Tuning an antibody against an Altarchaeum methyltransferase/endonuclease

The target, from the bifunctional methyltransferase/endonuclease of Altarchaeum: MSEMEALFDFYEYVLKLTRQIPEGKISTYKELAIALGDEISARAVGTALNHNPTLIKIPCHRVIHSDGRIGGYKLGVEKKIALLEKEGFVIENKSKKEDAILKNFSDHVFRNFHSNYPLKEMKKFRMI

The starting antibody Fv: VH: EVTLKESGPALVKPTQTLTLTCTFSGFSFTNEFLGVGWIRQPPGKALEWLANIFSNDDKTYNPSLKNRLTISKDTSKNQVVLTMTNMDPVDTATYYCASGYSGQFYVWGQGTMVTVSS VL: DIQMTQSPSSLSASVGDRVTITCLASEDIYDDLAWYQQKPGKAPKLLIYAASYLQSGVPSRFSGSGSGTDYTLTISSLQPEDFATYYCQQYYSYPPTFGGGTKVEIK

Here is the predicted structure of the unmutated complex.
Amino acid sequence: MSEMEALFDFYEYVLKLTRQIPEGKISTYKELAIALGDEISARAVGTALNHNPTLIKIPCHRVIHSDGRIGGYKLGVEKKIALLEKEGFVIENKSKKEDAILKNFSDHVFRNFHSNYPLKEMKKFRMI
Amino acid sequence: EVTLKESGPALVKPTQTLTLTCTFSGFSFTNEFLGVGWIRQPPGKALEWLANIFSNDDKTYNPSLKNRLTISKDTSKNQVVLTMTNMDPVDTATYYCASGYSGQFYVWGQGTMVTVSS
Amino acid sequence: DIQMTQSPSSLSASVGDRVTITCLASEDIYDDLAWYQQKPGKAPKLLIYAASYLQSGVPSRFSGSGSGTDYTLTISSLQPEDFATYYCQQYYSYPPTFGGGTKVEIK
């Protein structure tokens, strides 16, 4: 019960930060982890985004890898590419679609997150 | 521990409005992605989702019943209220409230049986 | 609406048997699937969420698998307390919908 409550709180924090990413901008799993607190794992952020039920409308497609690879998406990588292209991004396709690169991604990274989330409550997700 | 308990009438006449109250404890309305839903089960039949309400007051309704349902909350009393208008004998069911994360329901109340008859 | 078709509707099994219950969605639901156990006169109990993740406190003999439209609940060695009705439920799109149930009975 307490582990499930902490997990739902972590998911809430990840989703609230992700919701701040405006259309026409992206962020990275690492930037979200930084906004949540030092030592928060980018992998734990990725897991939280992949478990976001589609009934909760969060722009998870705007979160990519810090090297510019778009990565996976719960609804399929083709959908992620389509959503990003609709927002004006240029995607350099690769044979593995998850390895596709968002061109000039560093010009579009959103980092101005606002968070009031206590670090103690997120320690369970460190180094995951 | 999250607990939920349904209360309301056991018997309702056709055309009347049903009002059900879910009283909960250990559930915080500070997490905007957690909420309370209502699900019903006619005797011997499958479960049917009715409505959800979240801590930010977002509400969702089963489209087939949307005209008949209203969900609300009173956070000072730890209560969620479901109103269902124009009751009919086919609405006879056990009604459950449950705490959920976006449509999955991880803790359920015991349920309350509502019979609709003349 | 996404239709959820469970099979079988009922089965008889003995303690120790491996039991498999299937759930077919009318369209892709992307692992937004839960499994519930319901005993007579009781509320449903969540067993599995996100198709394959075991809820806290659920015995490890329960497992979920599948993807796309096809999902499976497996009980690896049936126990006396496992005789119940099992429901799948999608939460990919509104309205969340449930399967018709699978009643697991003692043989």

The site has two parts. A target helix presents the hydrophobic M4, F8, Y11 and L15 among charged residues such as E12, K16 and R19. Beside target H51, loops offer P53, T54, L55, I56, K74 and L75.

Antibody residues are marked heavy or light, and numbering is sequential along each chain. All structures and binding outcomes here are computed predictions, not measurements. Each round starts from the parent sequence, the best design so far.

Problem 1. Light Y92, in CDR-L3, rests against target T54. Would you expect light Y92N to give a stronger or weaker binder?

Solution. Neither; predicted binding is comparable, and the parent sequence stays. The new residue's backbone hydrogen-bonds to target T54, while light D32 loses its bonds to that threonine, so gains and losses may cancel.

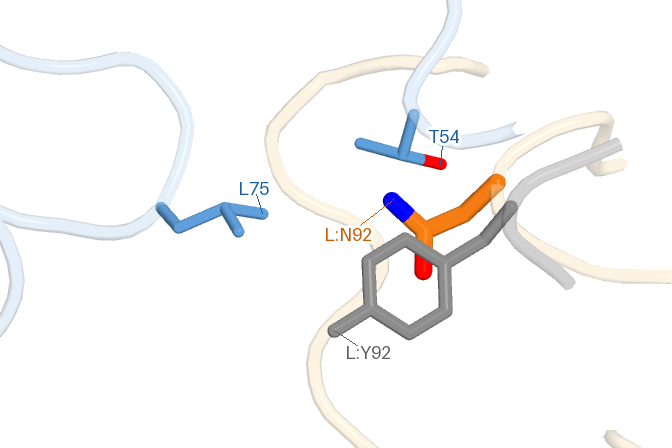
Light Y92N near target T54 and L75, with the old side chain gray, the new one orange and the target blue. These views use one predicted model apiece and draw its polar contacts as dashes; the text follows the consensus of the predictions, so the two can differ.

Problem 2. Heavy Y101, in CDR-H3, contacts target F8, Y11 and P53. Light Q55, in CDR-L2, grazes target M4. What is the predicted effect of heavy Y101L with light Q55L?

Solution. Positive, and strongly so; both mutations enter the parent sequence. Heavy L101 keeps target Y11 and P53, light L55 settles against target M4, and light Y49 gains a hydrogen bond to target Y11. Leucine against methionine is a plausible hydrophobic gain, though neither mutation is tested alone.

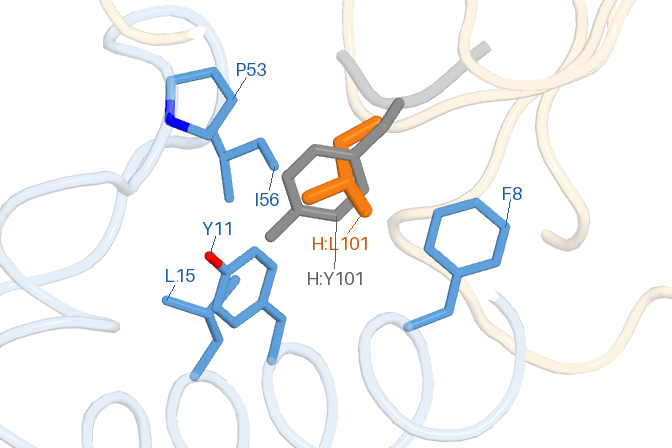
Heavy Y101L among target F8, Y11 and P53.

Problem 3. Heavy G103, in CDR-H3, has no consistent target contact. Is heavy G103Y an upgrade or a downgrade?

Solution. A large predicted downgrade, so it is dropped. No reliable binding arrangement emerges. With these neighbors, the loop may not accommodate a bulky ring.

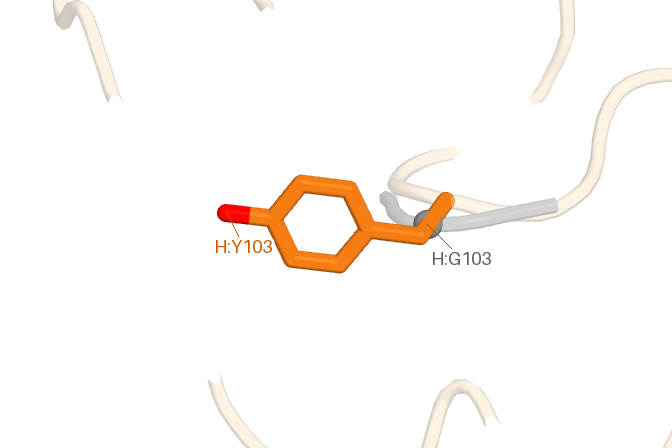
Heavy G103Y, with no target residue near enough to draw.

Problem 4. Heavy E32, in CDR-H1, touches target K16 and forms a salt bridge with R19. Light S56 hydrogen-bonds to target E3, light Y92 meets target T54, and light S93 brushes target L55. Keep or cut heavy E32L with light S56I/Y92P/S93T?

Solution. Cut; predicted binding is far worse, and the antibody's placement is uncertain. Lost polar partnerships or a proline distorting CDR-L3 could be responsible.

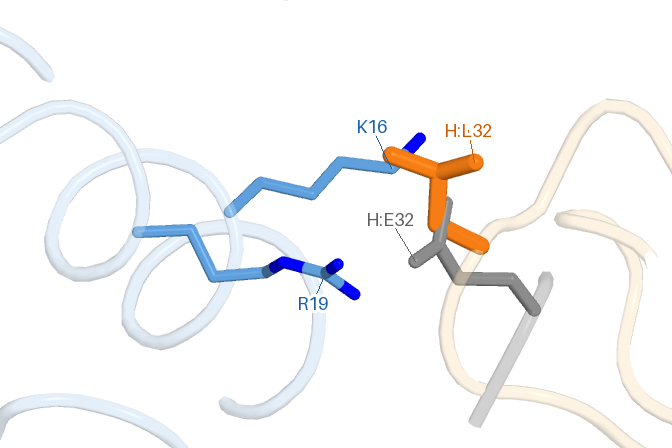
Heavy E32L beside target K16 and R19.

Problem 5. Heavy Y106, in CDR-H3, lies against target M4 and F8. Would heavy Y106D hurt or help binding?

Solution. It is predicted to hurt badly and is discarded. The complex cannot be modelled confidently, probably because a small, charged aspartate poorly replaces a ring covering hydrophobic side chains.

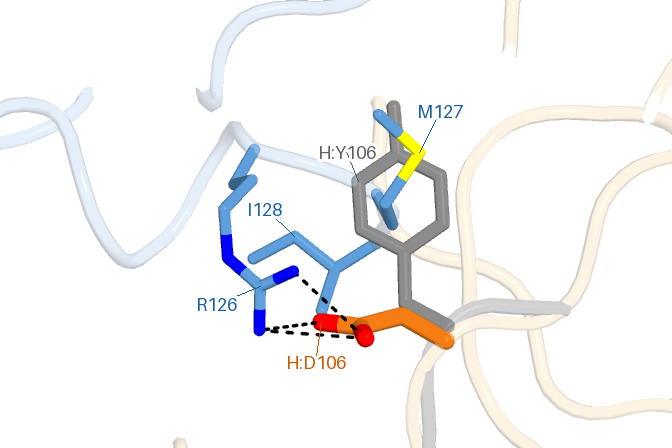
Heavy Y106D in overlay, with target R126, M127 and I128.

Problem 6. Heavy L101 touches target Y11 and P53, and light Y94, in CDR-L3, leans on target L55. Does heavy L101Y with light Y94T improve or compromise recognition?

Solution. Predicted recognition is severely compromised, and the parent sequence stands. Heavy Y101 adds target F8 and I56, but light T94 hardly reaches target L55, and light Y49 loses its bond to target Y11. Those losses may outweigh the added packing.

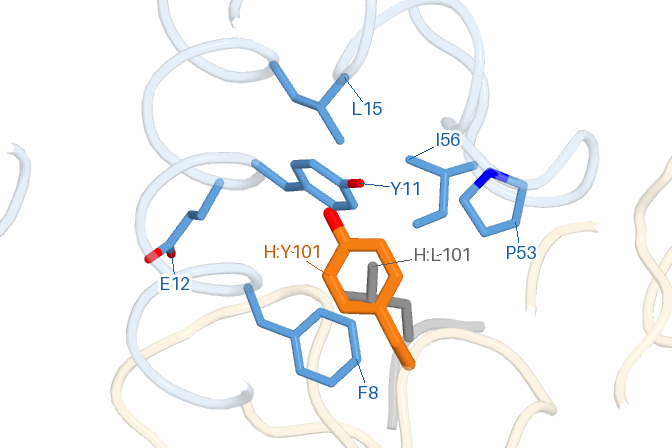
Heavy L101Y among target F8, Y11, P53 and I56.

Problem 7. In CDR-L1, light Y30 contacts target L75, while light D32 hydrogen-bonds to target T54 and pairs with K74. Heavy G103 has no steady partner, and heavy Y106 covers target M4 and F8. Is the binder stronger or weaker with heavy G103Y/Y106D and light Y30F/D32Q?

Solution. Much weaker in the prediction, with no dependable structure, so nothing is kept. Both heavy mutations already fare badly alone, so this says little about the light pair.

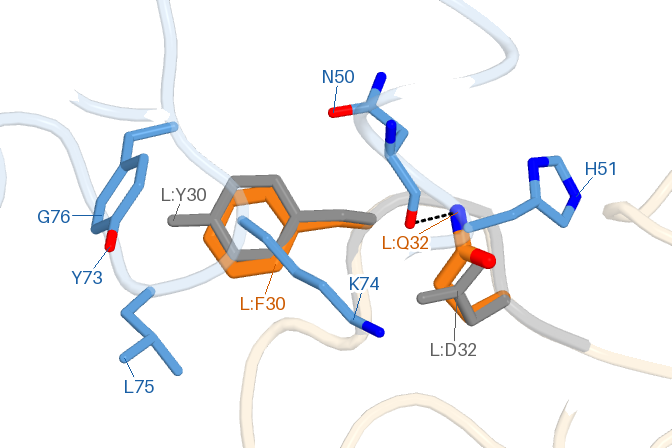
Light Y30F/D32Q in overlay, with target H51, K74 and L75.

Problem 8. Light D32 holds target T54 and K74, and light Y53, in CDR-L2, sits against target H51. What is the effect of light D32Q/Y53T?

Solution. Negative; predicted binding falls, and both are dropped. Glutamine keeps a hydrogen bond to the target T54 backbone but loses the side-chain bond and the salt bridge. Threonine scarcely reaches target H51, and light Y49 loses its bond to target Y11. Both charge and reach plausibly matter.

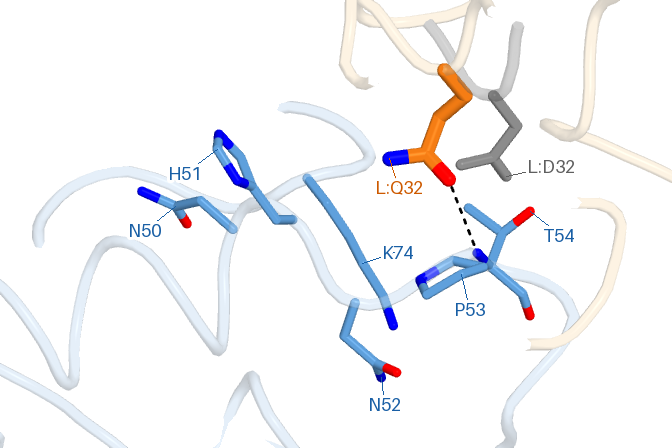
Light D32Q near target P53, T54 and K74.

Problem 9. Heavy F33, in CDR-H1, nestles among target E12, L15, K16, R19, I56 and I58. Light A50 touches target H51. Is heavy F33N with light A50S an upgrade or a downgrade?

Solution. A steep predicted downgrade, and it is not kept. The new contacts are uncertain, but replacing a well-surrounded phenyl ring with a small amide is the likelier cause.

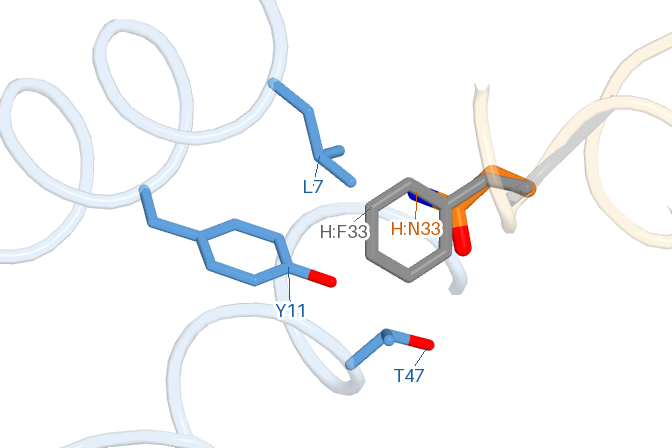
Heavy F33N in overlay, with target L7, Y11 and T47.

Problem 10. Light Y91, in CDR-L3, presses on target P53. What is your call on light Y91I: keep, cut or indifferent?

Solution. Cut; predicted binding worsens sharply, with no convincing fit. Aromatic faces pack well against proline, and branched isoleucine may be hydrophobic enough but unsuitable in shape.

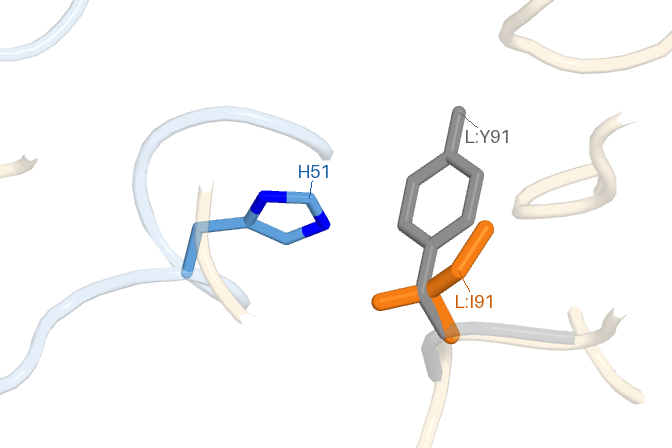
Light Y91I in overlay, with target H51.

Problem 11. Heavy N31 hydrogen-bonds to the target F8 backbone and touches E12. Heavy F33, heavy Y106 and light Y91 cover the patches around target L15, F8 and P53, respectively. Would heavy N31S/F33R/Y106D with light Y91A help or hurt?

Solution. It is predicted to hurt greatly and is set aside. No trustworthy complex results, probably because three aromatic contacts disappear together.

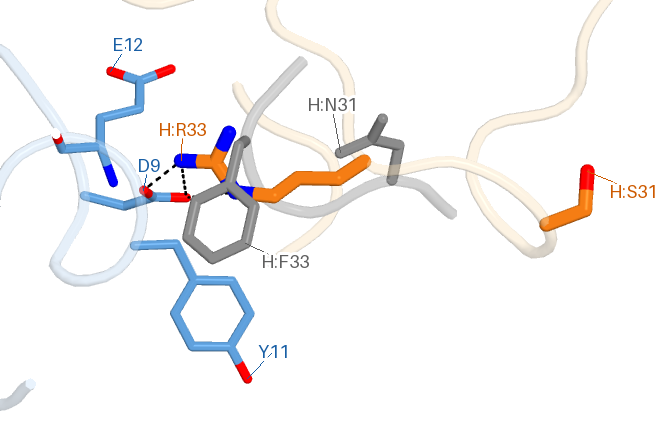
Heavy N31S/F33R in overlay, with target D9, Y11 and E12.

Problem 12. Heavy Q104, in CDR-H3, just brushes target P53. Does heavy Q104I compromise or improve recognition?

Solution. Predicted recognition is badly compromised, so the parent sequence stays. The binding geometry is uncertain, and so faint an original contact does not explain the loss.

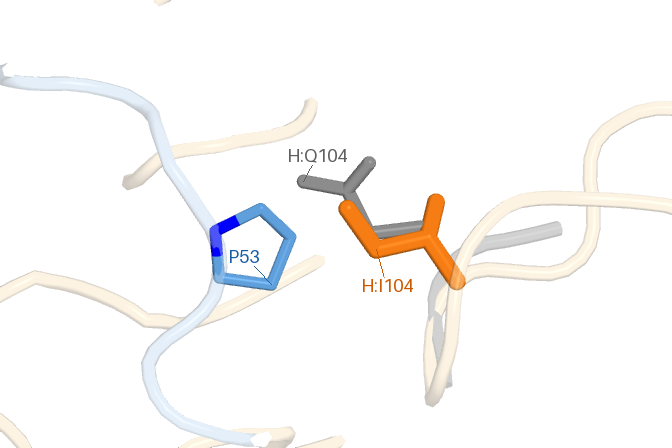
Heavy Q104I beside target P53.

Problem 13. Heavy G26, in CDR-H1, grazes target E5, heavy L101 meets target Y11 and P53, heavy G103 lacks a partner, and light Y94 contacts target L55. Does heavy G26R/L101Y/G103Y with light Y94T give a stronger or weaker binder?

Solution. Stronger, by prediction, and all four enter the parent sequence. Heavy Y101 spans target F8, Y11, P53 and I56. Heavy Y103 covers target L55, which light T94 only skims, and heavy R26 still only grazes target E5.

Compare rounds 3 and 6. Shrinking light Y94 may make room for heavy Y103, which takes over its contact, although a role for the other two mutations cannot be excluded.

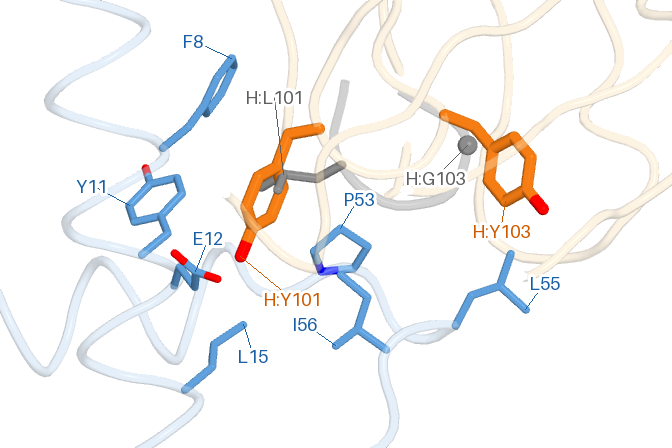
Heavy L101Y/G103Y among target F8, Y11, P53, L55 and I56.

Problem 14. Heavy Q104 now lightly touches target F8, H51 and P53. What is the effect of heavy Q104I on this parent sequence?

Solution. Positive; predicted binding improves, and the mutation is carried forward. Isoleucine itself only grazes target P53, but heavy S102 gains target I56, light D32 gains target P53, and light Y53 gains target L7. Given round 12, the benefit seems indirect and dependent on the remodelled loop.

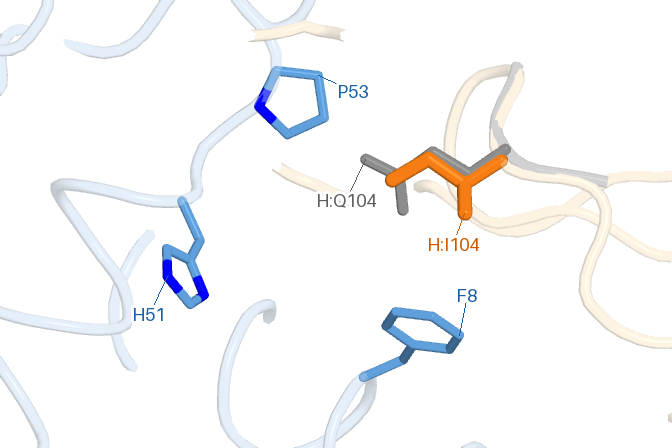
Heavy Q104I near target F8, H51 and P53.

Problem 15. Heavy R26 has no lasting target contact, and light Y91 rests on target P53. Is heavy R26G with light Y91D an upgrade or a downgrade?

Solution. A major predicted downgrade with no clear binding mode, so both are dropped. Round 10 suggests the lost ring is to blame, leaving the arginine's value unresolved.

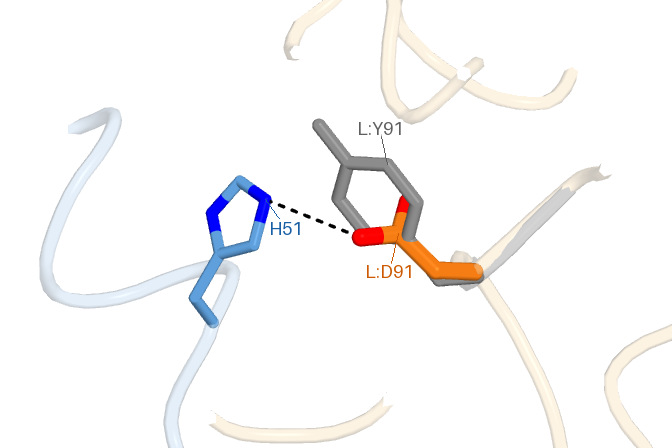
Light Y91D in overlay, with target H51.

Problem 16. Heavy N31 hydrogen-bonds to target D9 and the F8 backbone, heavy Y101 bridges the target's helix and loop, heavy Y106 covers target M4, E5 and F8, and light D32 engages target P53, T54 and K74. Keep or cut heavy N31H/Y101T/Y106N with light D32Y?

Solution. Cut; predicted binding is far worse, and the modelled complex is unreliable. Losing two central rings and a salt bridge probably removes too much at once.

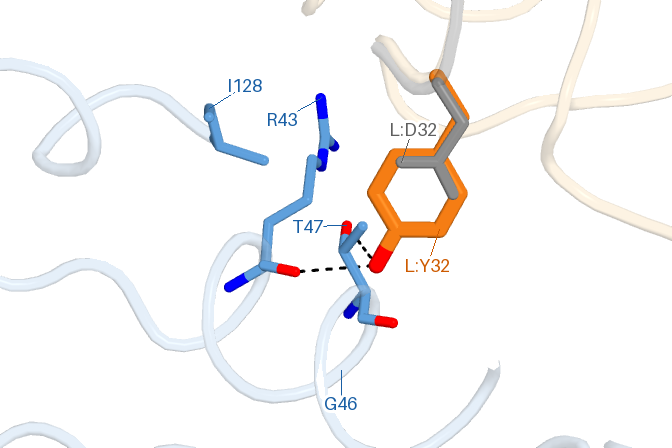
Light D32Y in overlay, with target R43, G46 and T47.

The best design comes from round 14. It carries heavy G26R/G103Y/Q104I and light Q55L/Y94T, has a confidently modelled interface, and is predicted to bind far better than the start.

Its sequence: VH: EVTLKESGPALVKPTQTLTLTCTFSRFSFTNEFLGVGWIRQPPGKALEWLANIFSNDDKTYNPSLKNRLTISKDTSKNQVVLTMTNMDPVDTATYYCASGYSYIFYVWGQGTMVTVSS VL: DIQMTQSPSSLSASVGDRVTITCLASEDIYDDLAWYQQKPGKAPKLLIYAASYLLSGVPSRFSGSGSGTDYTLTISSLQPEDFATYYCQQYYSTPPTFGGGTKVEIK

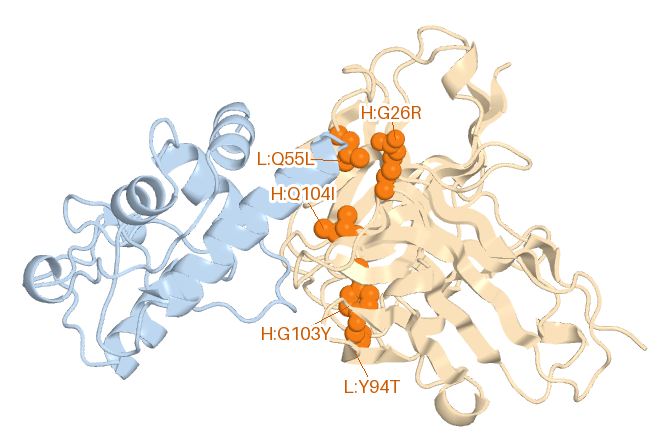
The final complex, with the target pale blue, the antibody pale orange and side chains that differ from the start as orange spheres.

Against this target, the predictions favor aromatic cover for the hydrophobic patches: heavy F33 on target L15 and I56, heavy Y106 on target M4 and F8, and light Y91 on target P53. Heavy position 101 takes tyrosine or leucine depending on its neighbors, and light L55 appears to suit target M4. Around these, the favored designs keep salt bridges from light D32 to target K74 and from heavy E32 to target R19, along with light Y53 against target H51.

They also place one tyrosine on target L55, from either light position 94 or heavy position 103. The predictions argue against trading the central rings for small or charged side chains, and against introducing heavy Y103 or I104 without the accompanying changes.